A phenylalanine on an exposed strand marks the binding site of the target, an ApeI dehydratase-like domain-containing protein from Enterobacterales. Its ring meets a helix of the 74-residue starting minibinder, while its backbone pairs with one of the binder's strands. All structures and binding changes described here are predictions from a computational model, and none has been measured.

Target sequence: MLPTELARHQVDNRAELLLRVDPDLFWFRGHFPDQPLLPGVAQLDWVMHYGILLLAPNHHFAAVENIKFQQPILPGSTLCLRISWLAEKRQLTFSYARIAGASETVASSGKIGLC

Starting binder sequence: MSKMNKSALREFLELLKFLYDNGIKAKMILDAGIFELRAKASKEGLEFLLTPQGRELTDKEYEDIEEIFRDALN

The two are predicted to dock like this:
């Protein structure tokens, strides 16, 4: 269910993860035959997994306060997942950027409320 | 260049439906290139605002969007 973690950098209330989106993840089955893409539930699951584990232990998912999808995430992609924790708002802020050589394109970003 | 990504729209609506069905409050935005779709899930239901980007959408594009909405939201 999780991607392959290639690198991790964590400072204070922020984490940055370099991830490989394995083409054989079950998330791609049925999504979709003519254009496989990483479902939004998987994107949320990974933000919550890493965000709670690294930054906000003992919290649970409560709301999608804002999320914007700009580009699909394809099988075999390399992603940079950046997460910040704002404890006073109980909010994780995240972005997924696709990495291709020297270029970086934001695929999705948002804010998740925890309780 | 300006082709609608139908799979991205389907996935967006599937996530929104999942959150709504589970009582999760959500505000979501899809940038589909030729349009932006803003959506909100709350106790009051689902709300949508579709805004064309760069040009008007064709009748066929609206028909395709409506079909995807119907399929994803029942």

This phenylalanine is target F69. The binder's first strand runs alongside it, with K27, I29, D31 and the preceding loop residue K25 forming backbone hydrogen bonds to the target at V64, I67 and F69. From the binder's first helix, F12, L15, F18 and L19 cover a nonpolar target surface made of G40, V41, L44, F61, V64 and F69. The helix also presents polar side chains, including S7, E11 and E14, to the target loop that runs from H31 to P39. Each candidate is made from the best design so far, the incumbent, and is compared with it.

The first candidate combines S7->A in the binder's first helix with I24->T in the loop before the strand, and computed binding goes up. Binder A7 keeps the serine's contact with target F32 and also touches Q35, while T24 rests against target F61 and A63 as the isoleucine does. Elsewhere, binder L15 loses contact with target L44. Alanine favors a helix more than serine does, which may contribute, but the effects of the two substitutions cannot be separated. Both are carried forward in the new incumbent.

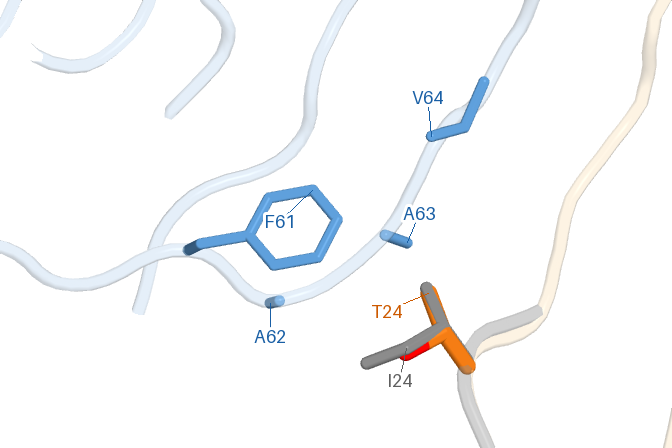
Binder I24->T beside target F61, A62, A63 and V64, with the old side chain in gray, the new one in orange and target residues in blue. Dashes in these pictures mark polar contacts in a single prediction; the discussion ignores those that don't recur across predictions.

I29->E, in the binder's first strand, is predicted to be tolerated without any gain, so the incumbent stays. Like isoleucine, glutamate makes backbone hydrogen bonds to target I67 and F69 and lies against K68. An acid next to that lysine might be expected to form a salt bridge, but none appears in the model. The position seems to contribute mainly through its backbone.

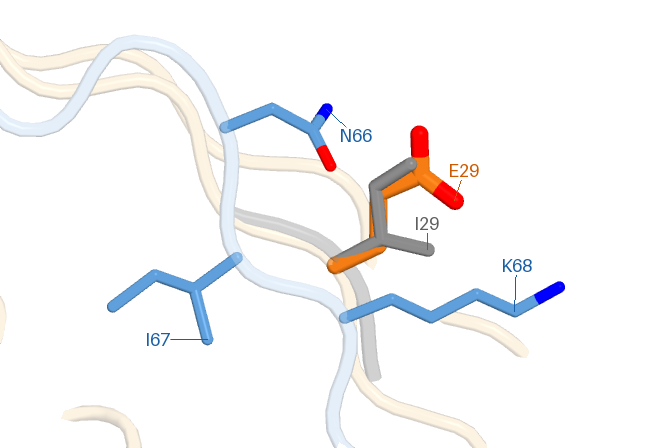
Binder I29->E with target N66, I67 and K68.

M28->W, one position earlier on the strand, is predicted to impair binding severely and is discarded. The methionine only grazes target V64, I67 and F69, and with tryptophan the binder can no longer be placed reliably on the target. There are thus no new contacts to interpret. Since neighboring side chains on a strand point in opposite directions, position 28 plausibly faces a tighter space than position 29, one that admits a flexible methionine but not a rigid indole.

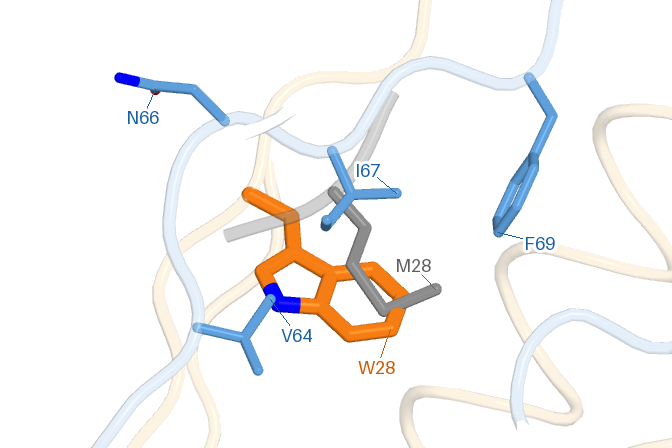
Binder M28->W with target V64, N66, I67 and F69.

Pairing the loop reversion T24->I with I29->T in the strand leaves computed binding about level, and neither is kept. Binder I24 contacts target F61 and A63 just as threonine does, and T29 preserves both the strand pairing and the contact with target K68. Binder F18 no longer touches target V41. The result hints that threonine at position 24 is not essential to the earlier gain, although the accompanying substitution leaves this uncertain.

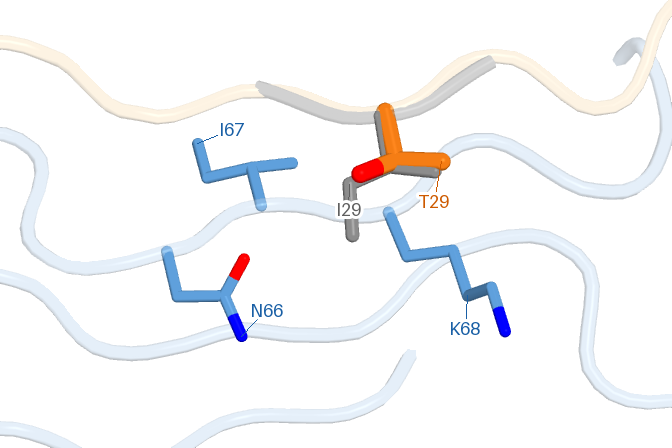
Binder I29->T beside target N66, I67 and K68.

The strand substitution K27->G is predicted to be harmless, though it does not displace the incumbent. Binder K27 engages target V64 and I67 through backbone hydrogen bonds, and glycine retains them. Because these bonds use the main-chain amide and carbonyl, the entire lysine side chain can apparently be removed at little cost to the interface.

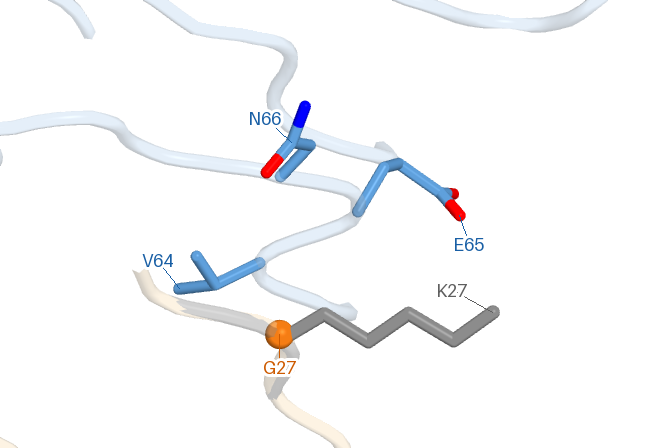
Binder K27->G with target V64, E65 and N66.

With F12->W in the helix and T24->W in the loop, computed binding goes down sharply, and the incumbent stands. Binder W12 still lies against target F69, as the phenylalanine does. Binder W24 keeps the contact with target F61 but loses the one with A63. So small a change in contacts does not explain so large a drop. Excess bulk at one or both positions is a reasonable inference, but neither tryptophan is tested alone.

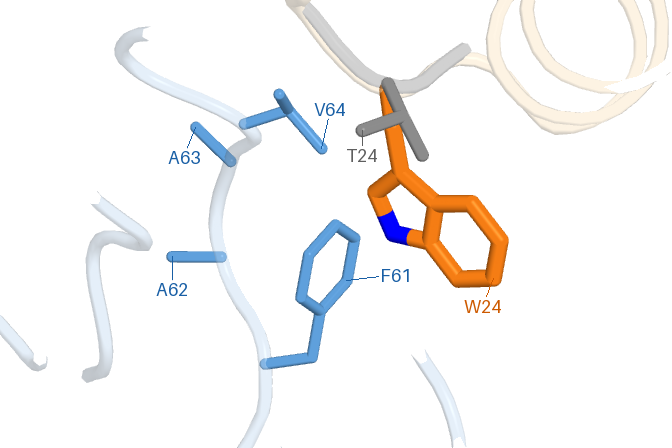
Binder T24->W with target F61, A62, A63 and V64.

At the binder's N terminus, M1->H makes no appreciable difference to computed binding and is not adopted. Neither methionine nor histidine makes lasting contact with the target, so the exchange of a nonpolar chain for a polar ring probably takes place too far from the interface to matter.

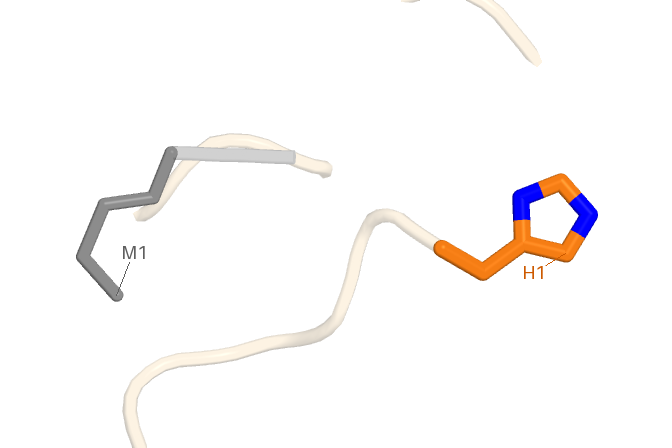
Binder M1->H, with the old binder overlaid on the new pose and no target residue near enough to be drawn.

E11->D, in the first helix, is predicted to improve binding. In the incumbent, binder E11 hydrogen-bonds to target H31 and to the backbone of G40, while resting against F32, L37 and P39. Aspartate keeps all of these interactions and also packs against target H31. Being one methylene shorter, it may fit the loop more snugly and give up less flexibility on making the same hydrogen bonds. This candidate becomes the incumbent, carrying A7, D11 and T24.

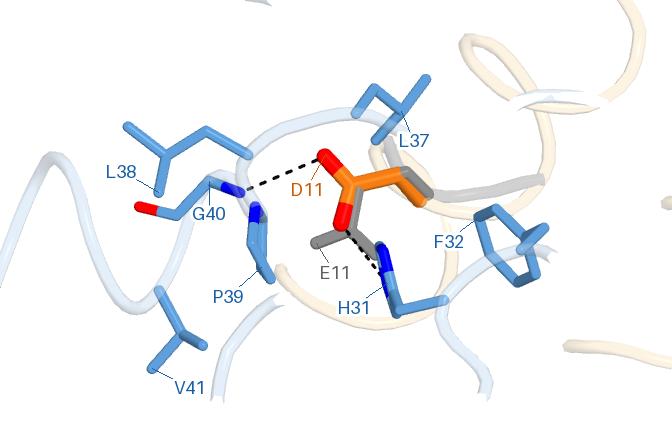
Binder E11->D among target H31, F32, L37, P39 and G40.

The helix substitutions F12->D and L15->Q are together predicted to be highly damaging, and both are dropped. In the incumbent, binder F12 covers target F69, and L15 sits against target G40, V41 and F69. The candidate yields no trustworthy bound arrangement, so its contacts are unknown. A carboxylate and an amide are costly to withdraw from water without polar partners, and this largely nonpolar patch probably cannot compensate. How the loss divides between the two is unresolved.

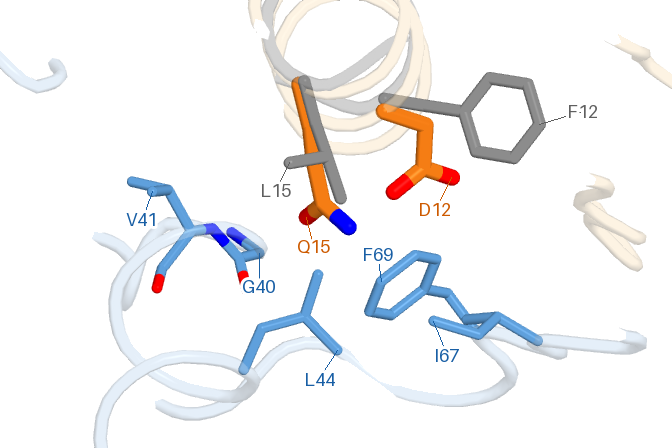
Binder F12->D and L15->Q with target G40, V41, L44, I67 and F69.

Back on the strand, K27->Y is predicted to be tolerated, with no advantage over the incumbent, which keeps its lysine. Tyrosine maintains the backbone bonds to target V64 and I67 and adds a contact with N66. Glycine, lysine and tyrosine thus perform similarly here despite very different sizes, suggesting that the pairing matters and that covering this polar target residue adds little.

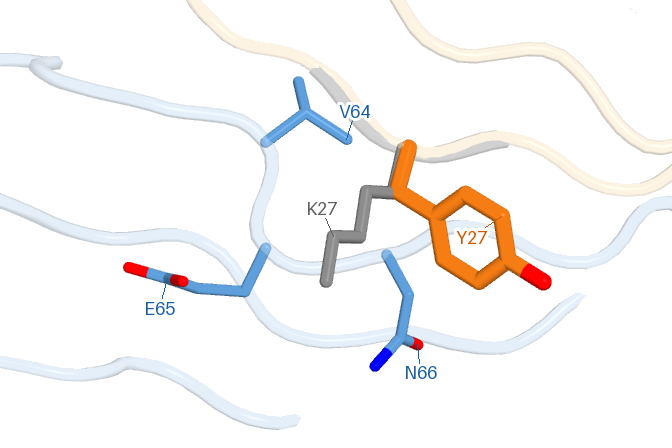
Binder K27->Y beside target V64, E65 and N66.

A8->R, in the first helix, is predicted to be advantageous. The alanine scarcely reaches target L37, whereas arginine extends to hydrogen-bond with the backbone of target F69 and Q70 and lies along Q71 and P72. Binder M4 also gains contacts with target Q35 and P72. Arginine's long chain and hydrogen-bond donors suit exposed backbone carbonyls, and the gain likely comes from tying the helix to the loop that follows the target strand. R8 joins the incumbent.

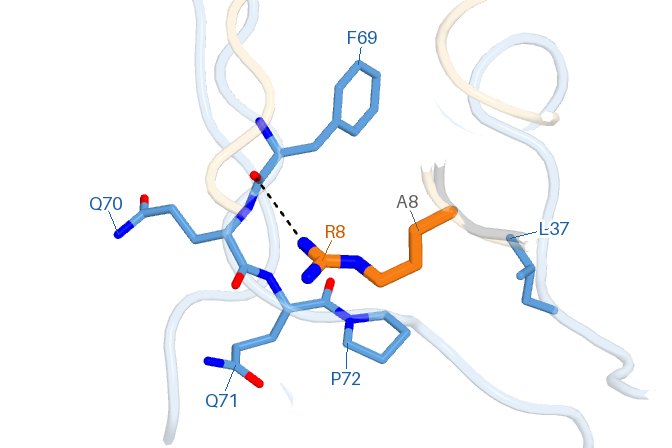
Binder A8->R with target L37, F69, Q70, Q71 and P72.

A candidate with M4->Q and D11->Y, both in the first helix, shows essentially unchanged computed binding and is not carried forward. Binder Q4 touches target Q35 and P72 as methionine does. Binder Y11 stays against target H31, F32 and P39, but gives up aspartate's hydrogen bonds to H31 and G40 and its contact with L37. Nearby, binder A7 shifts from target Q35 to L37, binder R8 loses its bond to target F69, and binder E14 loses contact with target F32. Aromatic packing may offset the missing hydrogen bonds. Aspartate and tyrosine both pack against target H31 where glutamate does not, so fit against this loop may count for more than charge.

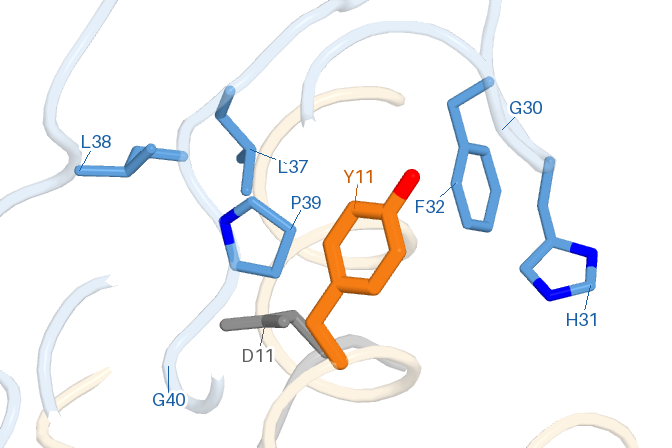
Binder D11->Y among target H31, F32, L37, P39 and G40.

When the adjacent strand substitutions I29->T and L30->V are combined, computed binding goes down, and the incumbent is retained. Binder T29 keeps the backbone bonds to target I67 and F69 and the contact with K68. Binder V30 settles against target F69, which leucine only brushes. Elsewhere, binder R8 gains a hydrogen bond to the backbone of target Q71, while binder M4 loses its contacts with target Q35 and P72. The earlier tolerance of glutamate and threonine at position 29 casts suspicion on L30->V, perhaps through altered packing within the binder, but no candidate isolates it.

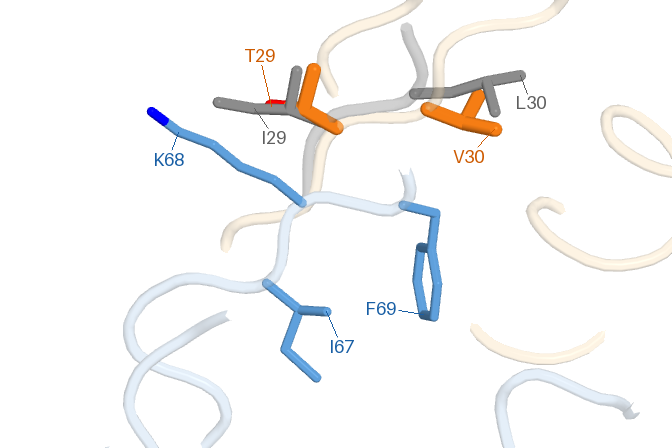
Binder I29->T and L30->V with target I67, K68 and F69.

E14->R in the helix and D31->E in the strand are jointly predicted to be harmless, but bring no gain and are not kept. Binder R14 remains against target F32 and loses the glutamate's hydrogen bond to target H31. Binder E31 preserves the backbone bond to target F69, and its longer side chain now contacts K68 and Q70, forming a salt bridge with the lysine. A loss at one site may cancel a gain at the other, or both effects may be small.

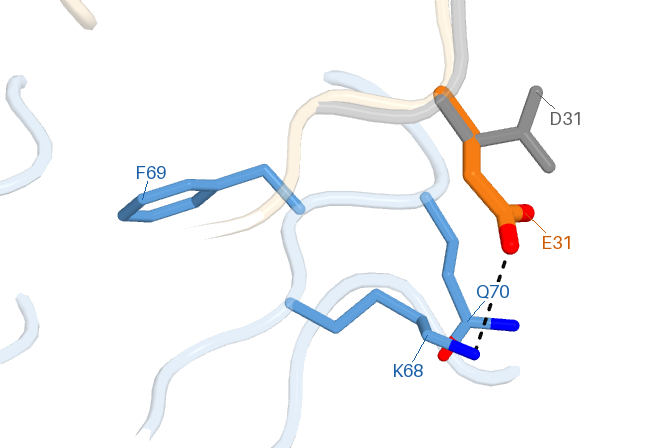
Binder D31->E with target K68, F69 and Q70.

Computed binding holds steady with L15->M in the first helix, so leucine stays. Methionine covers target G40, V41 and F69 as leucine does, and additionally reaches L44. At the same time, binder E14 loses its hydrogen bond to target H31, and binder T24 loses contact with target A63. The patch appears to accept either nonpolar side chain, with no net benefit from the longer reach.

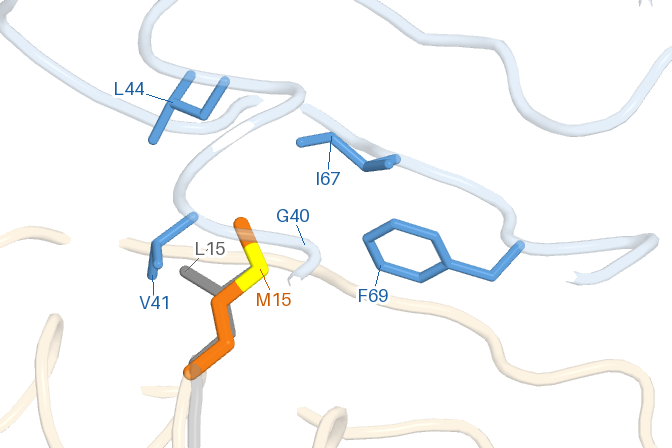
Binder L15->M among target G40, V41, L44, I67 and F69.

A26->T, at the start of the binder's strand, is predicted to be tolerated and leaves the incumbent in place. Both residues rest against target V64. There seems to be room for a small branched side chain, but the added hydroxyl finds no hydrogen-bond partner on the target.

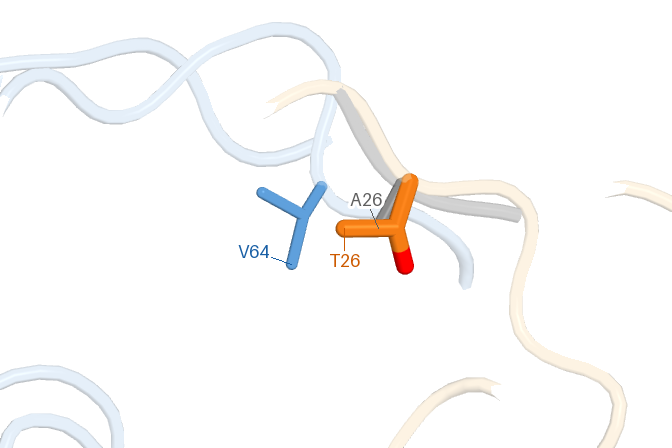
Binder A26->T beside target V64.

The best design of the series carries S7->A, A8->R, E11->D and I24->T. Its computed binding is far better than that of the starting design, and its interface is predicted with confidence.

Final binder sequence: MSKMNKARLRDFLELLKFLYDNGTKAKMILDAGIFELRAKASKEGLEFLLTPQGRELTDKEYEDIEEIFRDALN

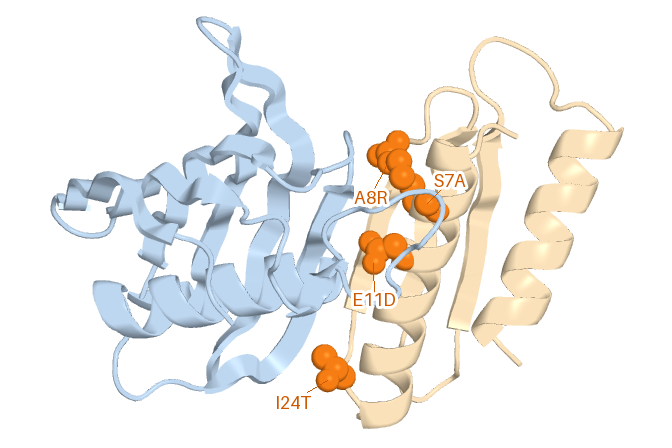
The whole final complex, with the target in pale blue, the binder in pale orange and the side chains that differ from the start as orange spheres.

For this target, the predictions favor a binder that pairs a strand with the backbone of target V64, I67 and F69 and lays a helix over the adjacent nonpolar surface. Binder positions 25, 27, 29 and 31 supply the pairing, and positions 27 and 29 accept varied side chains. Binder F12, L15 and L19 supply the nonpolar cover, with methionine an acceptable alternative at 15. Toward the target loops, the predictions favor arginine at binder position 8, reaching the backbone of target F69 and Q70, and aspartate over glutamate at position 11, against target H31 and G40, although tyrosine there is tolerated alongside Q4. Binder A7 and T24 are favored as a pair, and either alanine or threonine serves at 26.

The changes to avoid, according to the predictions, are tryptophan at binder position 28, tryptophans at 12 and 24 together, polar residues at 12 and 15 together, and the combination of T29 with V30. Extra contact with target N66 or L44 brings no predicted benefit in these candidates, so an added contact is not in itself evidence of a better design.